# Side-chain substitutions in a minibinder for a bacterial PTS EIIA domain

The starting design is a 64-residue helical minibinder that meets its target, a bacterial PTS EIIA type-2 domain-containing protein, through its second and third helices. All structures and outcomes here come from a structural model and remain unverified by experiment.

Target sequence: MQVCDILTAHQVSVASEQEGVVRSKADALRRLAALLATGQQGVKSEDIERVLAERERLQSTGVGSGVAIPHGAMEGVERLIGAVLLCPKPIDFDAIDGAPVSILVAVIGPKRATGEHLKTLARISRLLRDETFRRRLLGASTGRAAFELIAAEEGRSVS

Starting design: MSEEENLKRYEELKKKVEERLKTMSPYDKAIAKILFRVYEEGFREVVSDPEAFEKLLKEYLDVT

Modelled complex:
Amino acid sequence: MQVCDILTAHQVSVASEQEGVVRSKADALRRLAALLATGQQGVKSEDIERVLAERERLQSTGVGSGVAIPHGAMEGVERLIGAVLLCPKPIDFDAIDGAPVSILVAVIGPKRATGEHLKTLARISRLLRDETFRRRLLGASTGRAAFELIAAEEGRSVS
Amino acid sequence: MSEEENLKRYEELKKKVEERLKTMSPYDKAIAKILFRVYEEGFREVVSDPEAFEKLLKEYLDVT
Repeated sequence: MQVCDILTAHQVSVASEQEGVVRSKADALRRLAALLATGQQGVKSEDIERVLAERERLQSTGVGSGVAIPHGAMEGVERLIGAVLLCPKPIDFDAIDGAPVSILVAVIGPKRATGEHLKTLARISRLLRDETFRRRLLGASTGRAAFELIAAEEGRSVS
Repeated sequence: MSEEENLKRYEELKKKVEERLKTMSPYDKAIAKILFRVYEEGFREVVSDPEAFEKLLKEYLDVT
């Protein structure tokens, strides 16, 4: 399962000055939860936010190099869903390297899909390991442009 | 498989993961810790294949 398979352009957002900068770790999780809830029936943004926050309290998902991967498993979700939040103005996220975070990729999955969840998180980490790709992604002006960059990087044909 | 056998396999995997972490970059180490926690949660609910987890680490984190 590729990263772009759990996303649509509606789950990718750039928090520019015009769109409203993300102000805190809590704000980031709330916005990611709203993106994850988009188009989902029976899954409330507030419940997703709680799941993300509960996991984040155990240990920060800020893995370094400006990247965070908030995640969790919850009832009522039948498939892995994802969201991307890009912060041109980086935020404090308690990352392991002490650096602020500018790229957040969140994943919520069913409690019984551990293998798919692991594989998806691993693919996200591989994608964002590349500094050149991170710079390109942060250069996107819209969520749609960022989504297209992710899909292209994963070898999706564009005609 | 008995609970005791599963616990032994889990502890063996945990030791292997801890040893692999020593040679990982900070980024890869943080990722591996996230992946292992997700694996642990699944293991306690359903018996999981430790060799599959090792393969996932090697394939995606590629730290020799």

Along helix 2, the binder's Tyr27, Ala30 and Ile31 gather around the target's loop residue Val63, and Asp28 forms a salt bridge with target Arg129. Binder Leu35 and Val38, joined by Phe53 and Leu56 from helix 3, surround Leu118 on a target helix. Binder Ile34 lies against target His71, and Tyr60 against target Ala122 and Arg123.

## Trial 1: positions 31 and 37

The binder's Ile31, which touches target Val63 and Ser125, changes to Asn. Arg37, which lies against target Leu58 and near the like charge of Arg55, changes to Gln. The pair is predicted to be neutral, so the starting design remains the working design.

Asn31 keeps both neighbors and hydrogen-bonds to Ser125, while Gln37 hydrogen-bonds to target Arg55 and Gln59. These bonds and the relief of charge repulsion may only offset the loss of nonpolar contact.

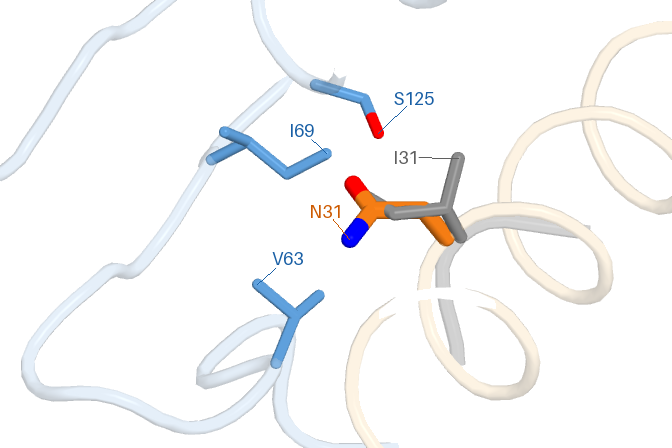
Ile31 to Asn near target Val63, Ile69 and Ser125, with the old side chain in gray, the new one in orange and target residues in blue. The close-ups each come from a single predicted structure, whose polar contacts are dashed; some don't hold up in repeat predictions, and the text doesn't count them.

## Trial 2: positions 35 and 45

This trial combines Leu35 to Val with Glu45 to Arg. The leucine contacts target Leu118, Leu121 and Ala122, and the glutamate grazes target Lys111. The variant ranks far lower and is dropped.

The model cannot place it reliably. Valine may be too short to fill the hydrophobic patch, and arginine may be repelled by Lys111, but the two effects cannot be separated.

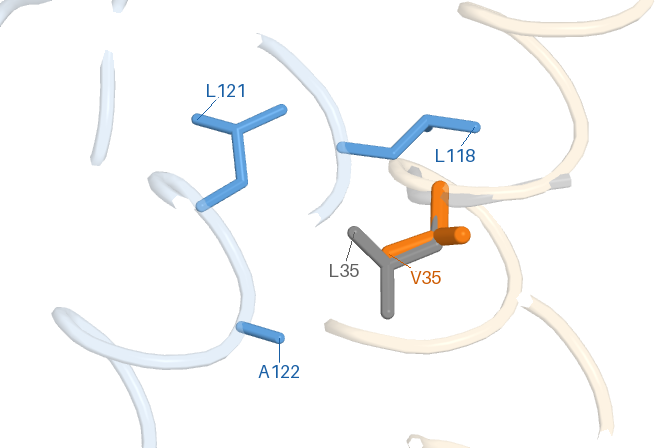
Leu35 to Val beside target Leu118, Leu121 and Ala122.

## Trial 3: position 61

Binder Leu61, in marginal contact with target Ser125 and Arg129, becomes Ile. The calculation shows no real preference, and the working design stands.

Ile61 has no persistent target contact, and binder Glu59 loses its backbone hydrogen bond to target Arg126. Both interactions appear to be peripheral.

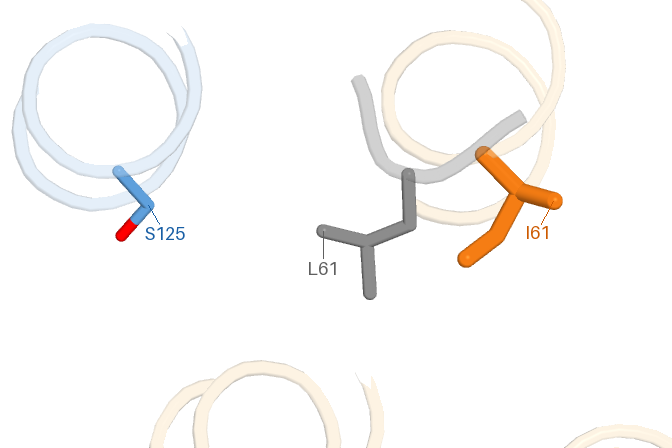
Leu61 to Ile near target Ser125.

## Trial 4: positions 30 and 39

The substitutions are Ala30 to Ser and Tyr39 to Glu. The alanine rests against target Val63 and Ile96, and the tyrosine brushes target Thr114 and Leu118. Predicted binding is essentially unchanged, and neither is adopted.

Ser30 retains only Val63, Glu39 leans on Leu118, and the backbone bond from binder Glu59 is again lost. Serine probably fits because it is nearly as small as alanine.

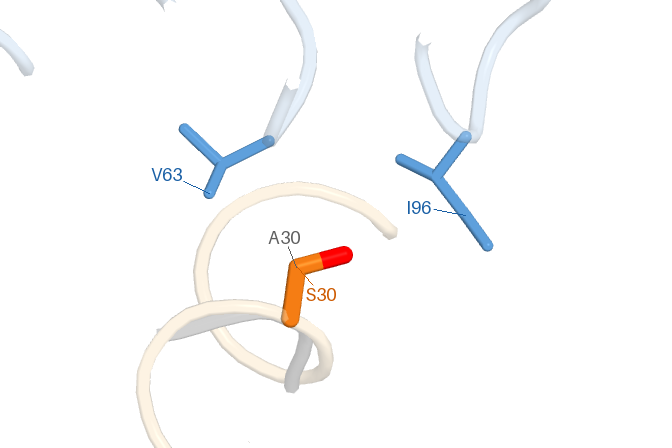
Ala30 to Ser beside target Val63 and Ile96.

## Trial 5: position 39

Here the only change is Tyr39 to Thr, removing the ring that skims target Thr114 and Leu118. It is predicted to be neutral and is not retained.

Thr39 makes the same light contacts, suggesting that the ring contributes little at this stage. Binder Glu45 gains hydrogen bonds to target Thr114 without a net benefit.

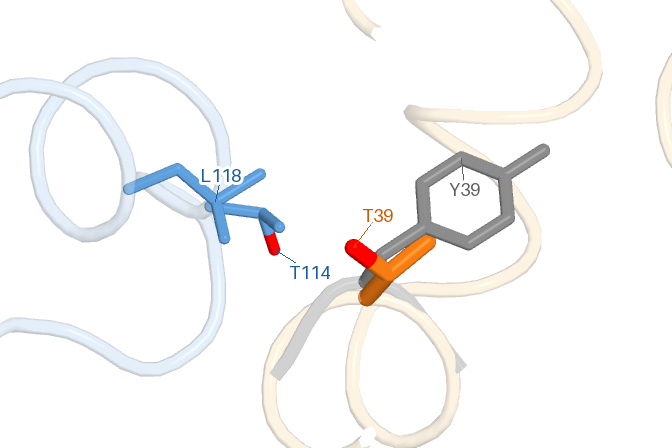
Tyr39 to Thr near target Thr114 and Leu118.

## Trial 6: positions 31 and 34

Ile31 to Tyr is paired with Ile34 to Val. The first isoleucine contacts target Val63 and Ser125, and the second target Thr61 and His71. The calculation strongly disfavors the pair, which is discarded.

No dependable binding geometry emerges. Since the similarly sized Asn was tolerated at position 31, tyrosine may be too bulky, although shortening residue 34 could also matter.

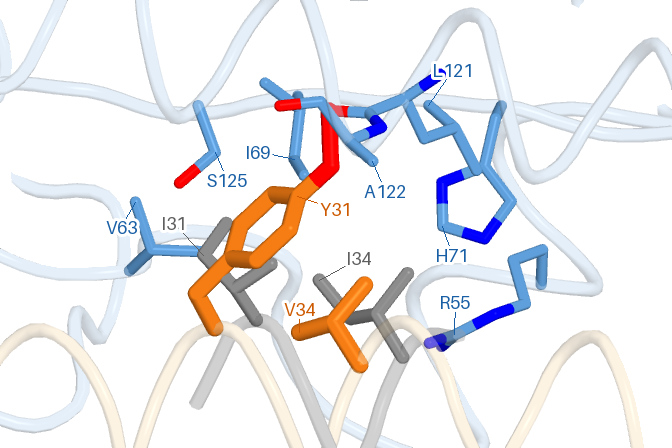
Ile31 to Tyr and Ile34 to Val among target residues including Val63, His71 and Ser125.

## Trial 7: position 27

Binder Tyr27 changes to Lys. Its ring lies against target Val63, Ser125 and Arg129, and it hydrogen-bonds to the Ser125 backbone. Predicted binding is weaker, so the tyrosine stays.

The variant's placement is uncertain. Lysine lacks the ring's broad face and would bring positive charge close to Arg129, either of which could explain the decline.

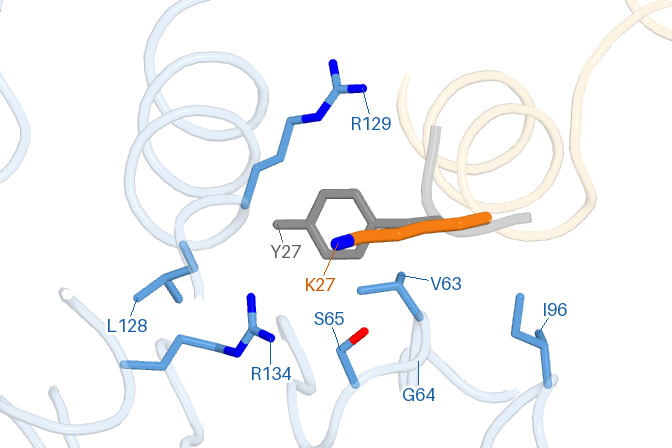
Tyr27 to Lys among target residues including Val63, Leu128 and Arg129.

## Trial 8: positions 30, 56 and 60

Ala30 to Ser is combined with Leu56 to Glu and Tyr60 to His. On the target, Ala30 touches Val63 and Ile96; Leu56 touches Leu118, Lys119 and Ala122; and Tyr60 touches Ala122 and hydrogen-bonds to Arg123. The variant ranks level with the working design, which is kept.

Ser30 holds both neighbors, Glu56 retains Leu118 and Lys119, and His60 hydrogen-bonds to target Ser125. The backbone bond from binder Glu59 disappears. An acid beside Lys119 may help compensate for the lost contacts with Ala122.

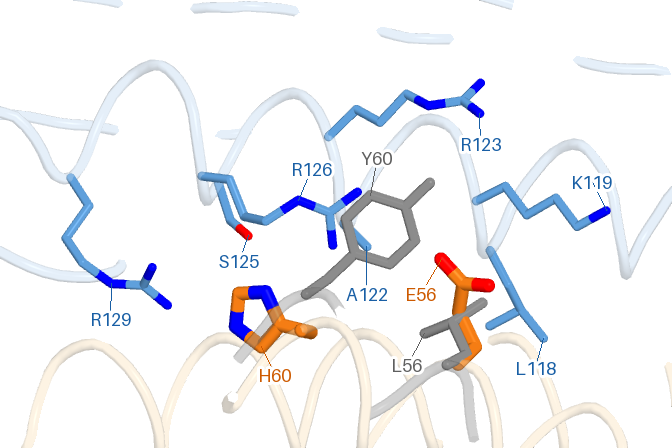
Tyr60 to His and Leu56 to Glu near target residues including Lys119, Ala122 and Ser125.

## Trial 9: positions 27 and 45

The binder receives Tyr27 to Glu and Glu45 to Lys. The tyrosine contacts target Val63, Ser125 and Arg129, while the glutamate just reaches target Lys111. The combination is predicted to be strongly deleterious and is rejected.

The model finds no well-defined complex. With both charges at position 27 now appearing in lower-ranked variants, loss of the ring is a plausible common cause, but the charge reversal at 45 may contribute.

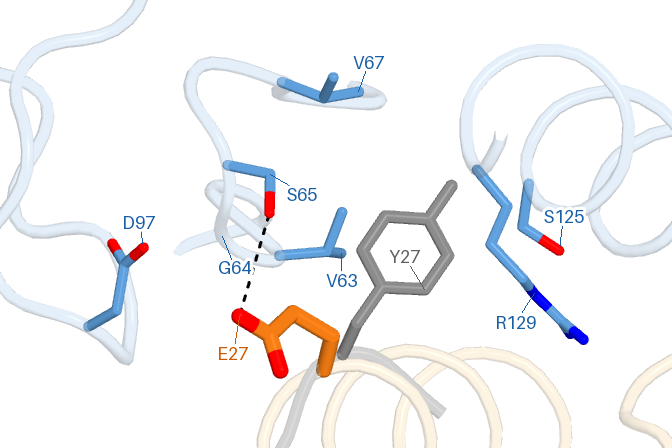
Tyr27 to Glu among target residues including Val63, Ser125 and Arg129.

## Trial 10: positions 27 and 63

Tyr27 to Phe removes the hydroxyl that bonds to the target's Ser125 backbone, leaving the ring that meets Val63 and Arg129. The binder's own Val63, which has no lasting target contact, becomes Ser. This variant ranks higher and becomes the working design.

Phe27 contacts target Val63, Ser65, Val67 and Arg129, and binder Ser63 grazes target Arg126 and Arg129. Binder Tyr60 leaves target Ala122. The hydroxyl seems dispensable in this partly nonpolar pocket, though either substitution could supply the gain.

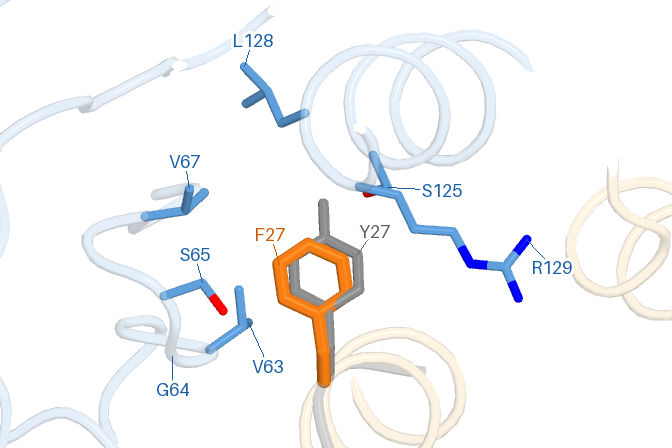
Tyr27 to Phe among target residues including Val63, Ser65, Val67 and Arg129.

## Trial 11: positions 27, 30 and 39

Phe27 to Tyr is tested with Ala30 to Gly and Tyr39 to Glu. On the target, Phe27 contacts Val63, Ser65, Val67 and Arg129; Ala30 contacts Val63 and Ile96; and Tyr39 brushes Thr114 and Leu118. The set is predicted to be neutral, and the working design is unchanged.

Tyr27 regains its bond to the target's Ser125 backbone, Gly30 scarcely reaches its neighbors, and Glu39 meets Leu118. Elsewhere, binder Pro26 and Tyr60 gain contacts while Ile34 and Leu35 lose some. These shifts may cancel, and either ring appears acceptable at position 27.

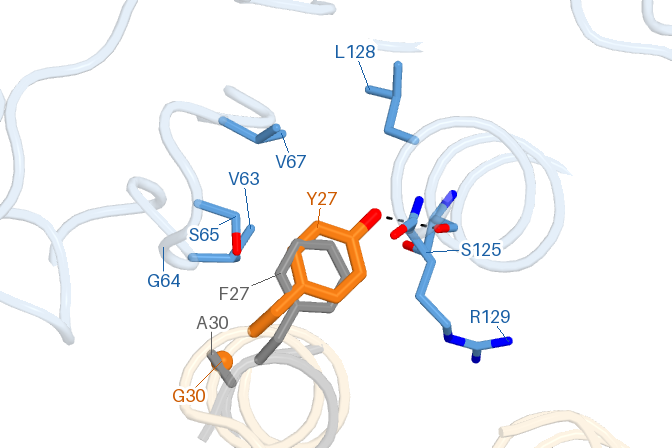
Phe27 to Tyr and Ala30 to Gly near target residues including Val63, Val67 and Ser125.

## Trial 12: position 47

Val47, a binder loop residue with no consistent target contact, changes to Thr. The calculation favors the substitution, and it joins the working design.

Thr47 also lacks a consistent contact, so the interface does not explain the gain. A polar side chain of the same shape may simply suit this loop.

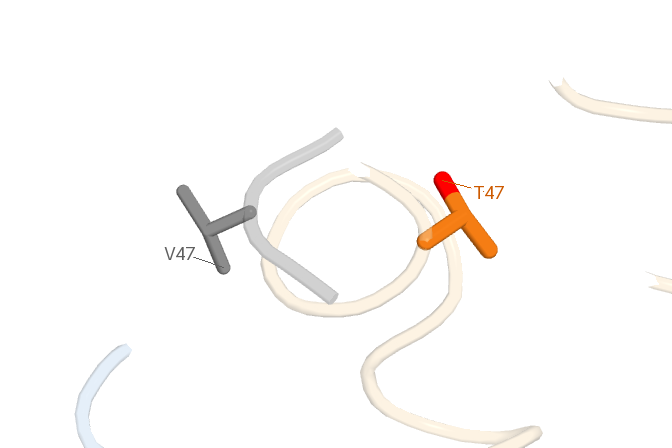
Val47 to Thr, with the old binder laid onto the new pose and no target residue close enough to draw.

## Trial 13: positions 45 and 60

The substitutions are Glu45 to Trp and Tyr60 to Phe. Glu45 lightly touches target Lys111 and Arg112, and Tyr60 now lies against target Ser125, Arg126 and Arg129. The pair ranks lower and is set aside.

Trp45 makes no stable contact. Phe60 keeps Ser125 and a backbone bond to Arg129 but loses Arg126, and binder Ile34 loses target Ile69. Removing an acid near two basic residues may be costly, as may removing the polar group at position 60.

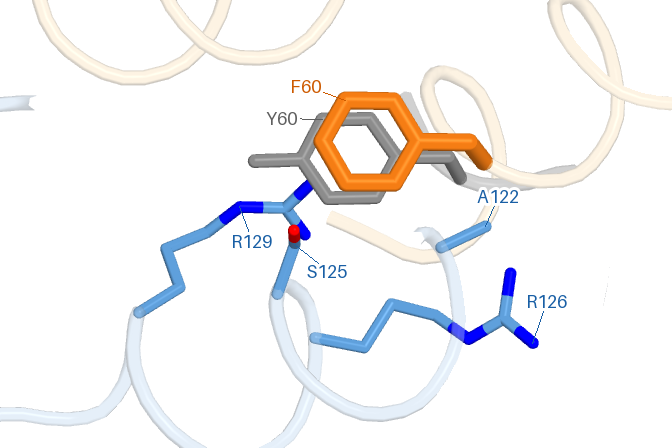
Tyr60 to Phe beside target Ala122, Ser125, Arg126 and Arg129.

## Trial 14: positions 26, 33 and 60

This trial brings together Pro26 to Leu, Lys33 to Arg and Tyr60 to Trp. Pro26 grazes target Val63 and Ile96, Lys33 has no regular partner, and Tyr60 contacts target Ser125, Arg126 and Arg129. Predicted binding is stronger, and all three are carried forward.

Leu26 lies against target Ile96 and Asp97, and Arg33 just reaches target Gln59 and Ile96. Trp60 covers target Ala122 and hydrogen-bonds to Ser125. Binder Phe27, Arg37 and Val38 gain contacts, while Ile34 and Leu35 shed some. Greater nonpolar coverage and the indole's hydrogen bond are plausible contributors, but no substitution is isolated.

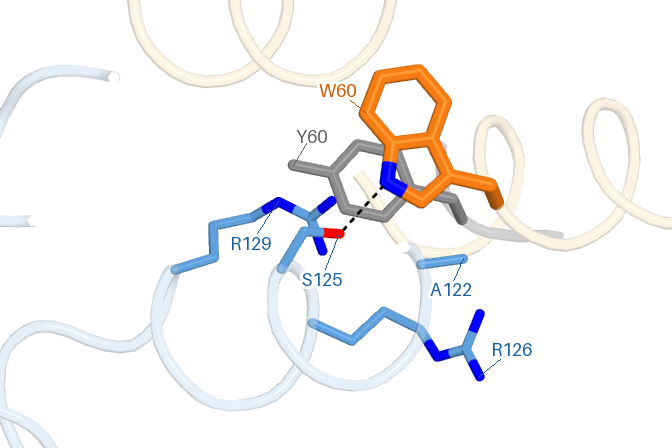
Tyr60 to Trp beside target Ala122, Ser125, Arg126 and Arg129.

## Trial 15: positions 34, 42 and 47

Ile34 to Trp accompanies Gly42 to Thr and Thr47 to Trp. Ile34 contacts target His71, Gly42 skims target Thr114, and Thr47 now touches target Arg112 and hydrogen-bonds to Thr114. The variant ranks far below the working design and is abandoned.

Its position on the target is unresolved. All three side chains grow, so crowding is a likely cause, perhaps compounded by loss of the threonine's hydrogen bond.

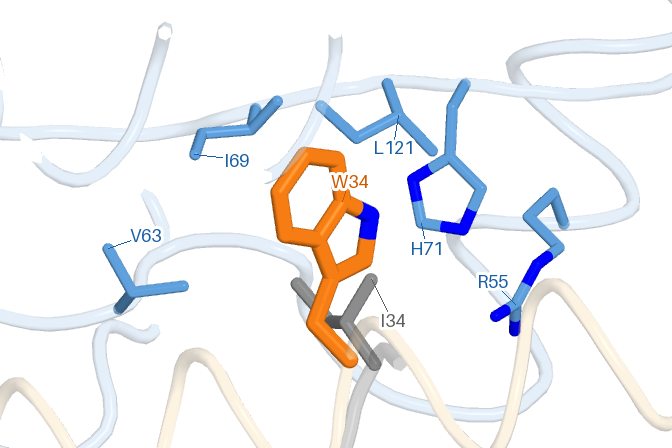
Ile34 to Trp among target residues including Ile69, His71 and Leu121.

## Trial 16: position 45

Binder Glu45, which rests against target Lys111, changes to Lys. This substitution is predicted to be deleterious, and the glutamate is retained.

Lys45 holds no target contact. Binder Thr47 loses target Arg112 and Thr114, and Val38 loses target His117. Repulsion from the basic loop probably loosens this end of the interface, consistent with the lower rank of the variants containing Arg45 or Trp45, which also lack the acid.

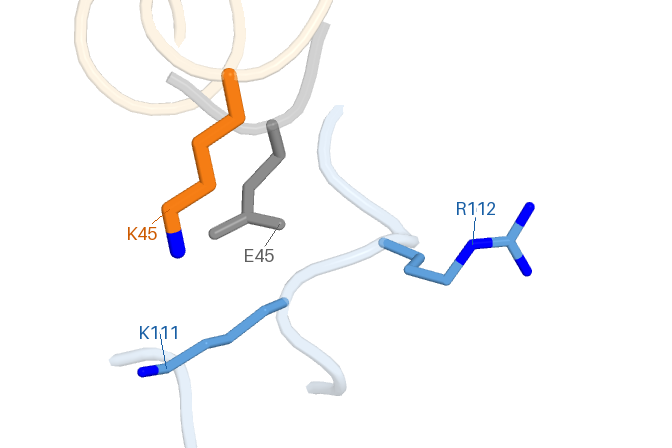
Glu45 to Lys near target Lys111 and Arg112.

## Trial 17: position 39

Tyr39, now lying against target Leu118, becomes Gln. The calculation disfavors the change, and the working design keeps its tyrosine.

Gln39 still contacts Leu118, but binder Glu45 loses target Lys111. Because Thr and Glu were tolerated here in earlier designs, the effect may depend on context, and the contacts do not fully explain it.

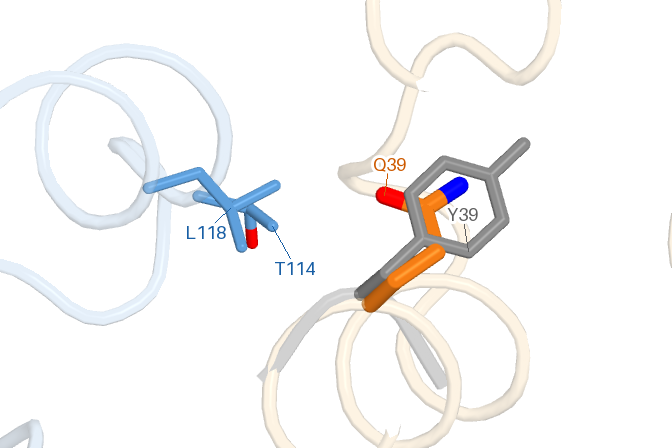
Tyr39 to Gln near target Thr114 and Leu118.

## The final design

The best design is the one from trial 14. It carries Pro26 to Leu, Tyr27 to Phe, Lys33 to Arg, Val47 to Thr, Tyr60 to Trp and Val63 to Ser. It ranks far above the start, and its interface is predicted with confidence.

Final design: MSEEENLKRYEELKKKVEERLKTMSLFDKAIARILFRVYEEGFREVTSDPEAFEKLLKEWLDST

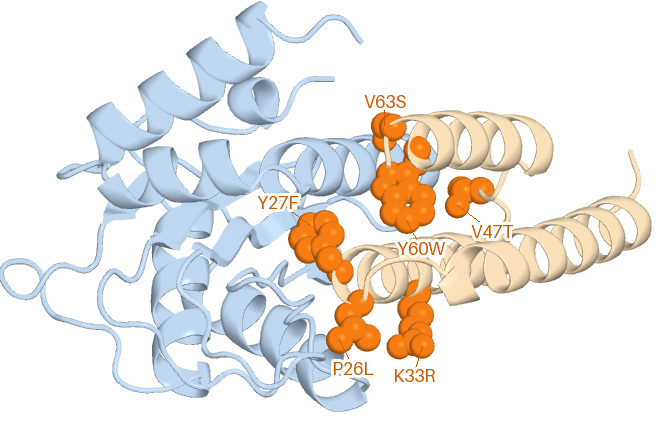
The whole final complex, with the target in pale blue, the binder in pale orange and the side chains that differ from the start as orange spheres.

## What the predictions favor

The predictions favor an aromatic ring, Phe or Tyr, at binder position 27, between target Val63, Val67 and Arg129. Nearby, the best design has a salt bridge from Asp28 to target Arg129, leucine at 26 against target Ile96, a small residue at 30 and medium-sized ones at 31 and 34. A second hydrophobic cluster, binder Leu35, Val38, Tyr39, Phe53 and Leu56, encloses target Leu118, although positions 39 and 56 accept polar residues in some contexts.

Toward the edges, the calculation favors glutamate at 45 facing target Lys111 and Arg112, and threonine in the loop at 47. At 60, a ring that can hydrogen-bond appears suitable, with tryptophan reaching target Ala122 and Ser125 in the best design.

The clearest things to avoid are a charged residue in place of the ring at 27 and a positive charge at 45. Bulky residues at 31, 34, 42 or 47 and shorter ones at 34 or 35 also appear risky, though they occur only in combinations. Extra hydrogen bonds alone do not reliably strengthen predicted binding.